# A nanobody against a RelE/ParE family toxin

The target was a type II toxin-antitoxin system RelE/ParE family toxin from Actinomycetes: MSYRPTLTGRALNQFYDLQQDAAAYRALMERLLRLVEEPWDAWPVQPPAGEPKFREAHFGEHGNGLISFYVDDATETVRIFNLVWIA

The starting binder was a nanobody (VHH): EVQLVESGGGVVQPGGSLRLSCAASGFPLSTSSNSWYRQAAGIERELIASIWRSGKTAYVDSVKGRFTISRDNSENTMYLQMNSLRAEDTGLYYCAKHDIVPLPSPDDMLLQFYWGQGTLVTVSS

The predicted pose of the binder on its target:
Amino acid sequence: MSYRPTLTGRALNQFYDLQQDAAAYRALMERLLRLVEEPWDAWPVQPPAGEPKFREAHFGEHGNGLISFYVDDATETVRIFNLVWIA
Amino acid sequence: EVQLVESGGGVVQPGGSLRLSCAASGFPLSTSSNSWYRQAAGIERELIASIWRSGKTAYVDSVKGRFTISRDNSENTMYLQMNSLRAEDTGLYYCAKHDIVPLPSPDDMLLQFYWGQGTLVTVSS
Repeated sequence: MSYRPTLTGRALNQFYDLQQDAAAYRALMERLLRLVEEPWDAWPVQPPAGEPKFREAHFGEHGNGLISFYVDDATETVRIFNLVWIA
Repeated sequence: EVQLVESGGGVVQPGGSLRLSCAASGFPLSTSSNSWYRQAAGIERELIASIWRSGKTAYVDSVKGRFTISRDNSENTMYLQMNSLRAEDTGLYYCAKHDIVPLPSPDDMLLQFYWGQGTLVTVSS
């Protein structure tokens, strides 16, 4: 059913910052619920030039949020390494 | 063990009120951020209200002014007071807990979700 989302590197602090903005936090959580159910339903950011496995998903009503992540099928994990919200 | 049990759902006429309860065990509600979600048939689960450890609250626009999330730390219970109910409020209502939990290795932080089983709200004439 669902992958486990993790926050690594700067994404943890970015997540805590997003919690201070109720609209951003709500939009993020709604996108995360879909992301963990179908993590491959997200944009490939770059074709492979050596490390092409990370993906991006937009969130927010105006596409003003971005989640950058890797999908690890062996551990069923979505490893989030970047979160951006442009108010 | 973390457990969340919803209750208080039922059938109500449009314009009516219901109060949902979420009894928590295995953790104090005062130390976590918790939310209510709802799911109508054929629709993905929607976050509708949140309450943070600080007591700050937030709501989706469609329920603002009608719904109030609250908690009673002495009863370790979270509530959703729903007033002026509409047919579109019909659905299965879940309470949820969102944790940040350290993993042993790699040095990642897990965003852990816990859910109750849900309580059904039906708004019909």

The site had two parts. A target strand, from Arg4 to Thr8, paired with the backbone of the binder's CDR3 loop. Beside it, a helical surface including Phe15, Tyr25, Met29 and Leu33 met side chains from CDR2, CDR3 and the framework. Numbering is sequential along each chain and follows no antibody scheme.

All structures and binding effects were computed, not measured, and may be mistaken.

## D108W

Binder Asp108, in CDR3, touched target Thr6, hydrogen-bonded to Thr8 and formed a salt bridge with Arg79. With D108W in place, the binder was predicted to bind more loosely, and the start remained the running best. No reliable complex emerged. Tryptophan probably suited this polar patch poorly, being bulky and uncharged.

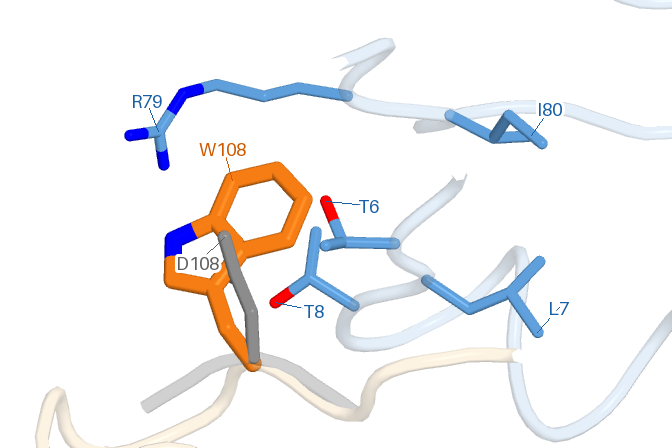
D108W near target Thr6, Thr8 and Arg79, with the old side chain gray, the new one orange and target residues blue. These views use one predicted model apiece and draw its polar contacts as dashes; the text follows the consensus of the predictions, so the two can differ.

## F113I

Binder Phe113, in CDR3, lay against target Met29 and Leu33. For the F113I design, predicted association was on par with the running best, which was retained. Isoleucine reached only Met29, suggesting that a smaller hydrophobic group sufficed.

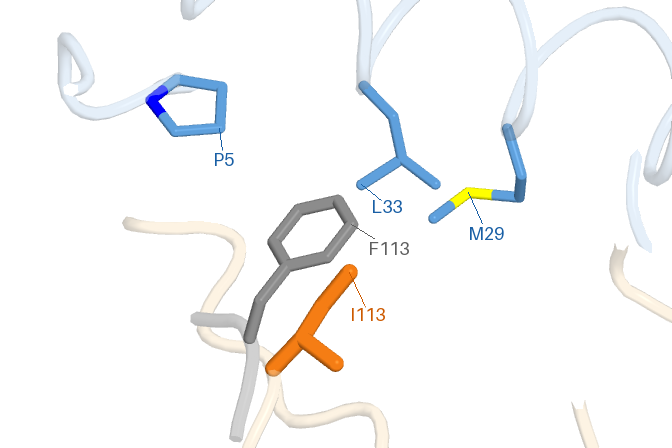
F113I beside target Pro5, Met29 and Leu33.

## A58Q

Binder Ala58, in CDR2, touched target Ala22. Of the running best and the A58Q design, the better predicted binder was the new design, which was carried forward. Glutamine kept that contact and hydrogen-bonded to the backbone of target Gln19 and Gln20, while binder Lys56 lost its bond to Gln20. A longer, flexible side chain probably bridged a gap that alanine left open.

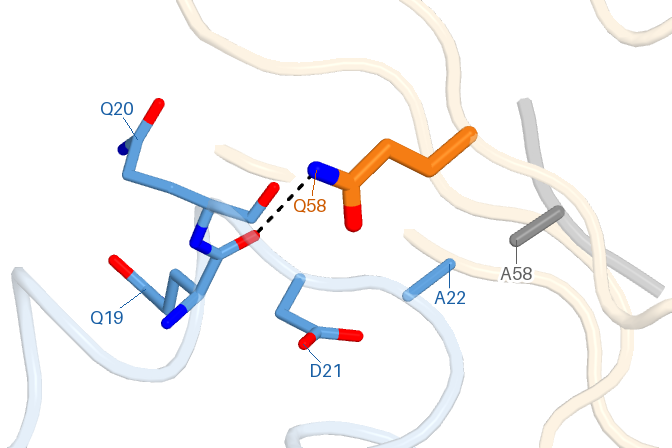
A58Q beside target Gln19, Gln20 and Ala22.

## I100P

Binder Ile100, in CDR3, rested on target Leu12, Phe15 and Tyr16. Once I100P was introduced, modelled binding loosened, and the mutation was dropped. Proline kept these partners and added target Leu7, but the contacts of binder His98 and Phe113 shifted. Its rigid ring may have strained the loop.

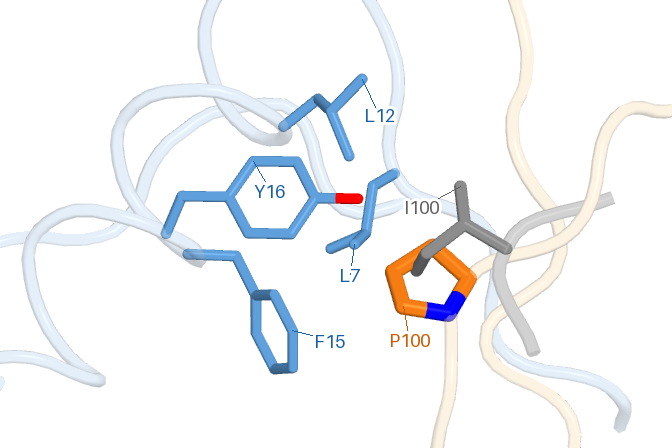
I100P among target Leu7, Leu12, Phe15 and Tyr16.

## D107T

Binder Asp107, in CDR3, only grazed target Leu7, Thr8 and Gly9. With D107T, predicted association was strongly disfavored relative to the running best, so aspartate stayed. The design could not be placed reliably on the target. Such light contacts did not explain the loss, though aspartate may have helped shape the loop.

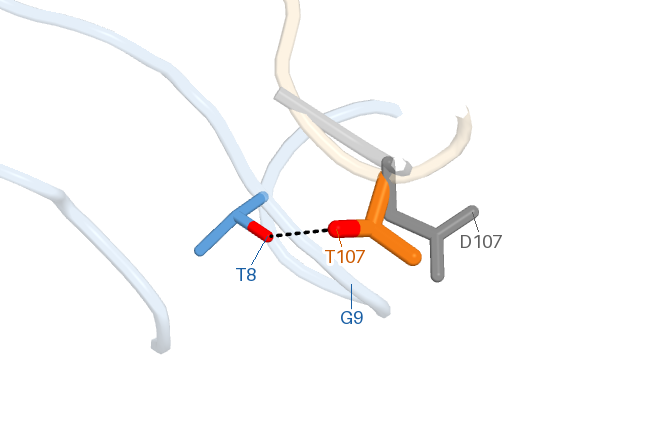
D107T beside target Thr8 and Gly9.

## L110I

Binder Leu110 lay against target Arg4, between the CDR3 residues that paired with the strand. Of the running best and the L110I design, the running best was predicted to bind far better. No dependable binding geometry was found. Since the two side chains are isomers, the position of the branch probably mattered.

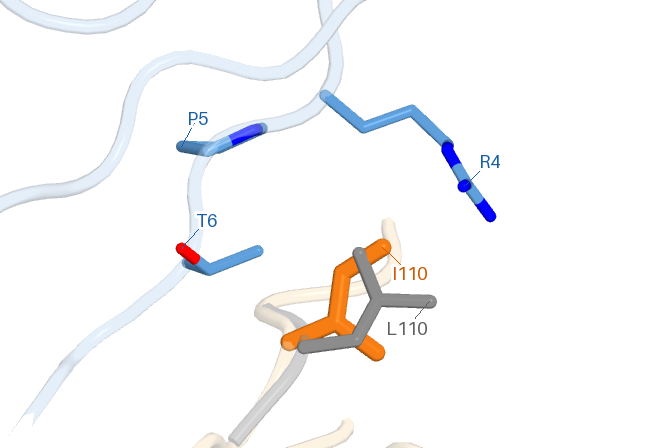
L110I beside target Arg4, Pro5 and Thr6.

## L110E

L110E put an acidic group in place of the same leucine, next to target Arg4. The binder was then predicted to bind far more loosely, and leucine stayed. Its placement was uncertain. Any attraction to the arginine apparently failed to replace leucine's nonpolar fit.

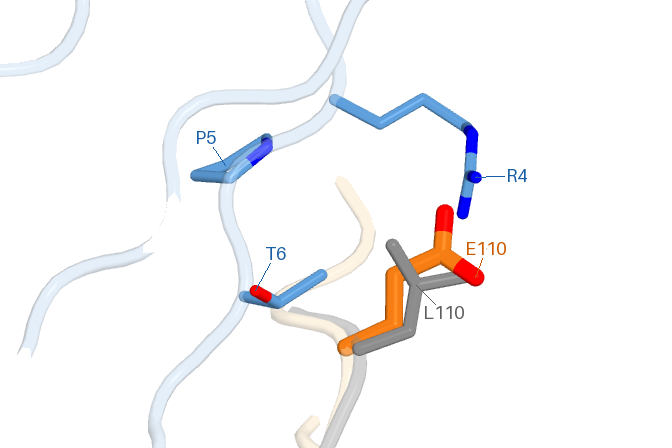
L110E near target Arg4, Pro5 and Thr6.

## L111P

Binder Leu111 touched target Pro5 and Phe15 and shared a backbone hydrogen bond with Pro5. For L111P, computed association was heavily disfavored, and the running best stood. No trustworthy complex resulted. Proline lacks an amide hydrogen and probably interrupted the strand pairing.

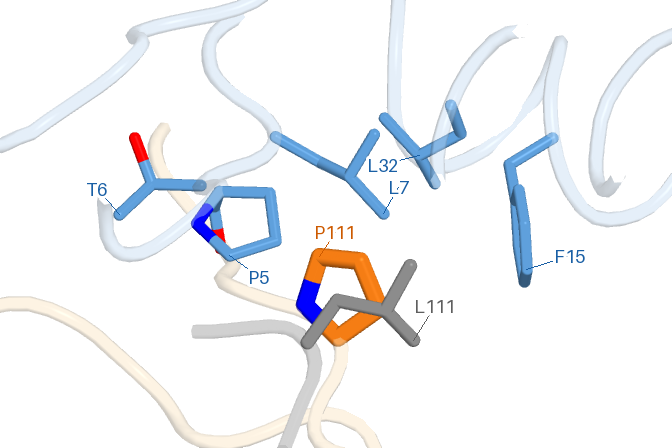
L111P laid onto the earlier design's pose, near target Pro5, Phe15 and Leu32.

## L110V

L110V shortened the binder side chain that met target Arg4. Between this design and the running best, the prediction favored the running best by a wide margin. The new contacts could not be assigned. Like isoleucine, valine branches next to the backbone and may have been unable to reproduce leucine's fit.

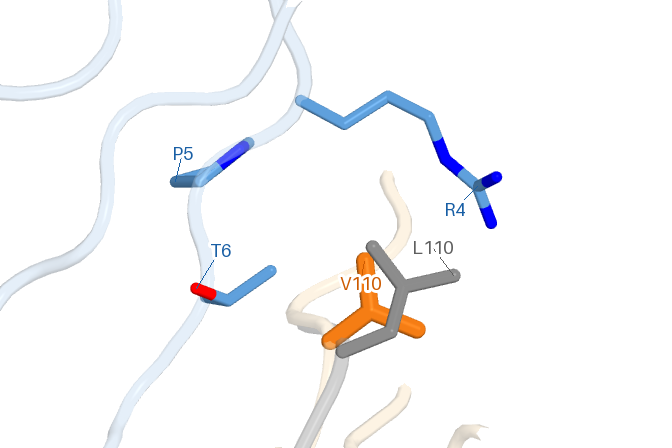
L110V alongside target Arg4, Pro5 and Thr6.

## L111K

L111K introduced a charge where the binder's leucine met target Pro5 and Phe15. With this mutation, modelled binding became far looser, and leucine was kept. The complex was poorly defined. Burying a charge against this nonpolar surface was probably costly.

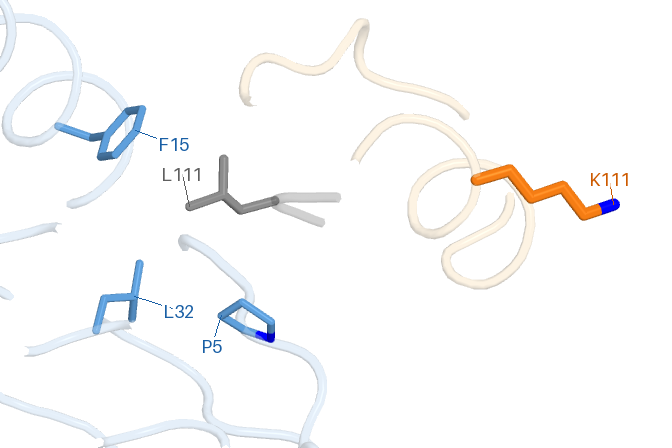
L111K laid onto the earlier design's pose, near target Pro5, Phe15 and Leu32.

## W52F

Binder Trp52, in CDR2, leaned on target Gln19 and Tyr25. For the binder carrying W52F, predicted association was favored, making it the running best. Phenylalanine kept both partners, while binder Leu47 and His98 gained contact with target Met29, and the Leu47 backbone hydrogen-bonded to target Glu30. The smaller ring may have let its neighbors settle closer.

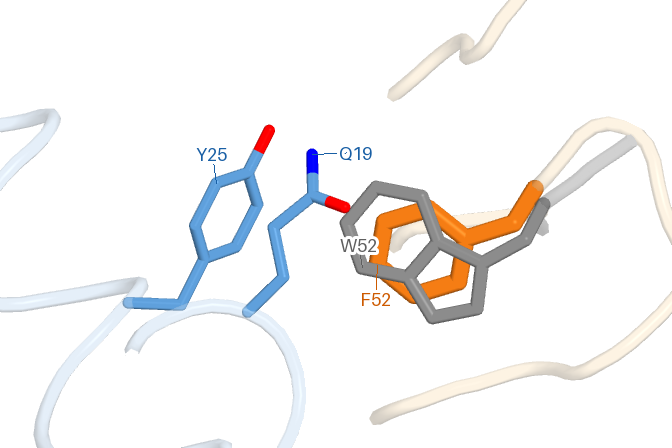
W52F beside target Gln19 and Tyr25.

## H98L

Binder His98, in CDR3, touched target Met29. Of the running best and the H98L design, the latter was the better predicted binder and was carried forward. Leucine only brushed target Phe15 and Tyr25. Elsewhere, binder Asp107 gained a backbone hydrogen bond with target Gly9, and binder Leu111 reached target Pro5 and Leu7, although the salt bridge to target Arg79 and the bond to Glu30 disappeared. The benefit may have come indirectly, through the seating of the loop.

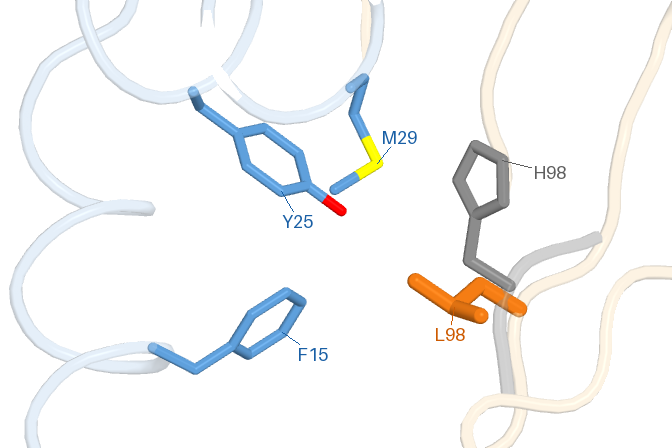
H98L among target Phe15, Tyr25 and Met29.

## Q58Y

Binder Gln58 hydrogen-bonded to the backbone of target Gln19 and touched Ala22. Once Q58Y was made, predicted binding was far looser, so glutamine stayed. Tyrosine met target Ala22 and Arg26 without the hydrogen bond. Its broad, rigid ring probably fitted this space poorly.

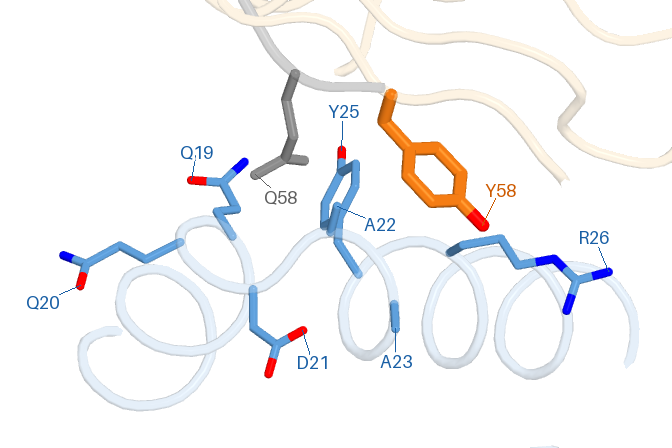
Q58Y near target Gln19, Ala22 and Arg26.

## M109L

Binder Met109 paired through its backbone with target Leu7 and touched Leu12. With M109L, computed association matched the running best, which was retained. Leucine preserved both interactions, suggesting that methionine's sulfur was dispensable.

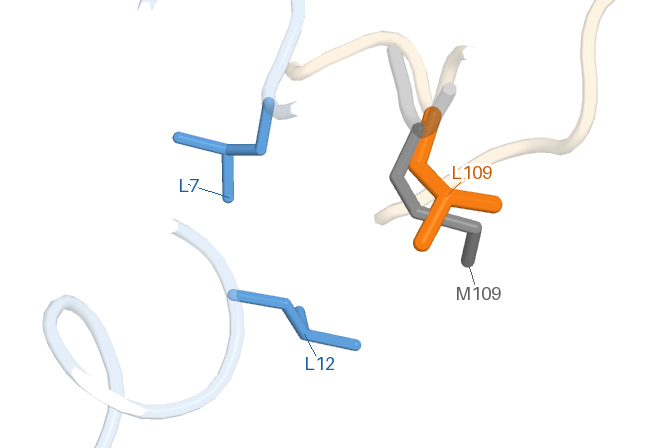
M109L beside target Leu7 and Leu12.

## Y59L

Binder Tyr59, in CDR2, scarcely reached target Ala22. Of the running best and the Y59L design, neither was predicted to bind better, and tyrosine stayed. Leucine was similarly peripheral, which probably explained the indifference.

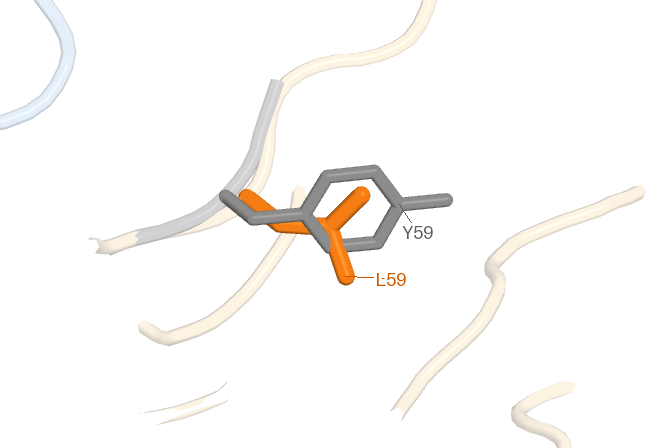
Y59L, with no target residue close enough to be drawn.

## L111F

Binder Leu111 now nestled against target Pro5, Leu7 and Phe15. With L111F in place, the binder was expected to bind more loosely, and the mutation was set aside. Phenylalanine kept these contacts and the backbone bond and added target Leu12 and Leu32, but binder Asp108 lost its hold on target Thr6. The larger ring may have displaced the neighboring segment.

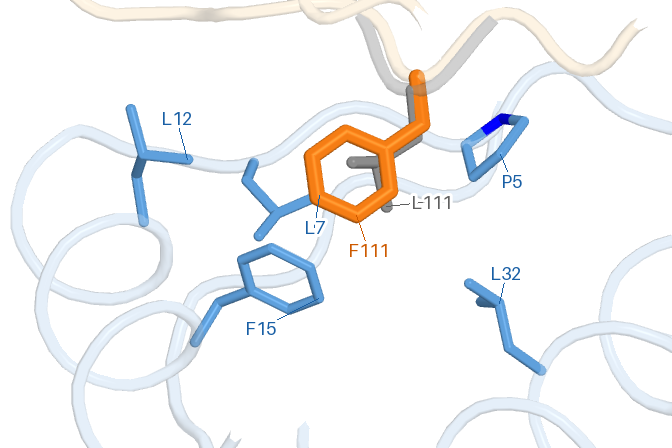
L111F among target Pro5, Leu7, Leu12, Phe15 and Leu32.

## M109H

M109H placed a polar ring where the binder's methionine touched target Leu12. Predicted association was on par with the running best, which stood. Histidine kept that contact and the backbone bond to target Leu7, so side-chain identity seemed secondary here.

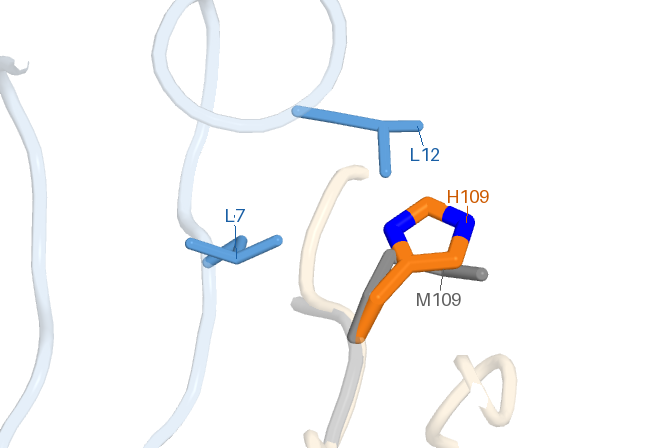
M109H near target Leu7 and Leu12.

## Q58M

Q58M removed the binder amide that hydrogen-bonded to the backbone of target Gln19. Neither this design nor the running best had the edge in predicted binding, and glutamine was retained. Methionine lay against target Ala22 and Tyr25. Nonpolar contact from a similarly slender chain apparently could stand in for the bond.

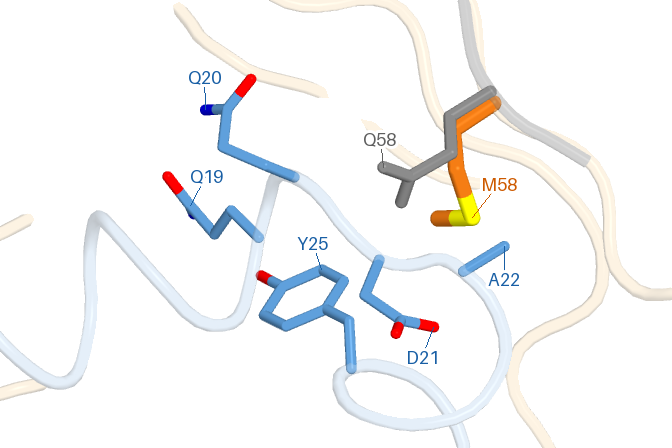
Q58M near target Gln19, Ala22 and Tyr25.

## M109I

M109I introduced a branch in the binder residue that met target Leu7 and Leu12. The binder was predicted to bind as before, and methionine stayed. Isoleucine kept both interactions, although binder Ile100 lost contact with target Leu12 and Tyr16. Again, the backbone pairing appeared to matter more than the side chain.

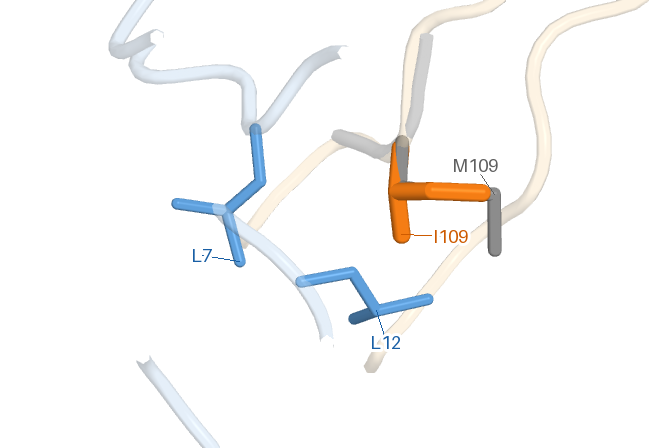
M109I alongside target Leu7 and Leu12.

## The final design and the target's preferences

The best design combined W52F, A58Q and H98L and was predicted to bind far better than the start, with a confidently modelled interface: EVQLVESGGGVVQPGGSLRLSCAASGFPLSTSSNSWYRQAAGIERELIASIFRSGKTQYVDSVKGRFTISRDNSENTMYLQMNSLRAEDTGLYYCAKLDIVPLPSPDDMLLQFYWGQGTLVTVSS

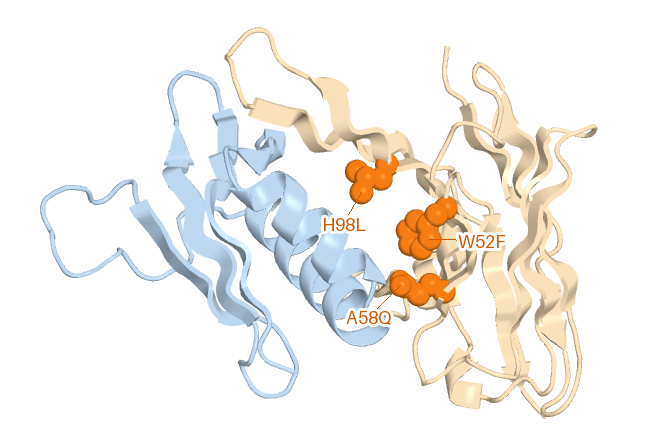
The final complex, with the target pale blue, the binder pale orange and side chains that differ from the start as orange spheres.

The predictions favored a CDR3 that paired its backbone with the target strand through binder positions 109 and 111. Around that pairing, they preferred aspartate at 107 and 108 and leucine at 110 and 111, the leucines facing target Arg4 and the nonpolar patch of Pro5, Leu7 and Phe15, respectively. Binder position 109 was more permissive, accepting methionine, leucine, isoleucine or histidine.

Against the helices, they favored a binder with phenylalanine over tryptophan at 52, leucine over histidine at 98, and a long, flexible glutamine or methionine at 58. Isoleucine suited position 100, and either phenylalanine or isoleucine served at 113. Framework residues Tyr37, Glu44, Leu47, Val60 and Trp115 also met this surface but were never varied.

The predictions argued against proline at binder positions 100 and 111, charge at 110 or 111, branching next to the backbone at 107 or 110, and aromatic bulk at 58, 108 or 111. Touching more of the target did not by itself improve predicted binding.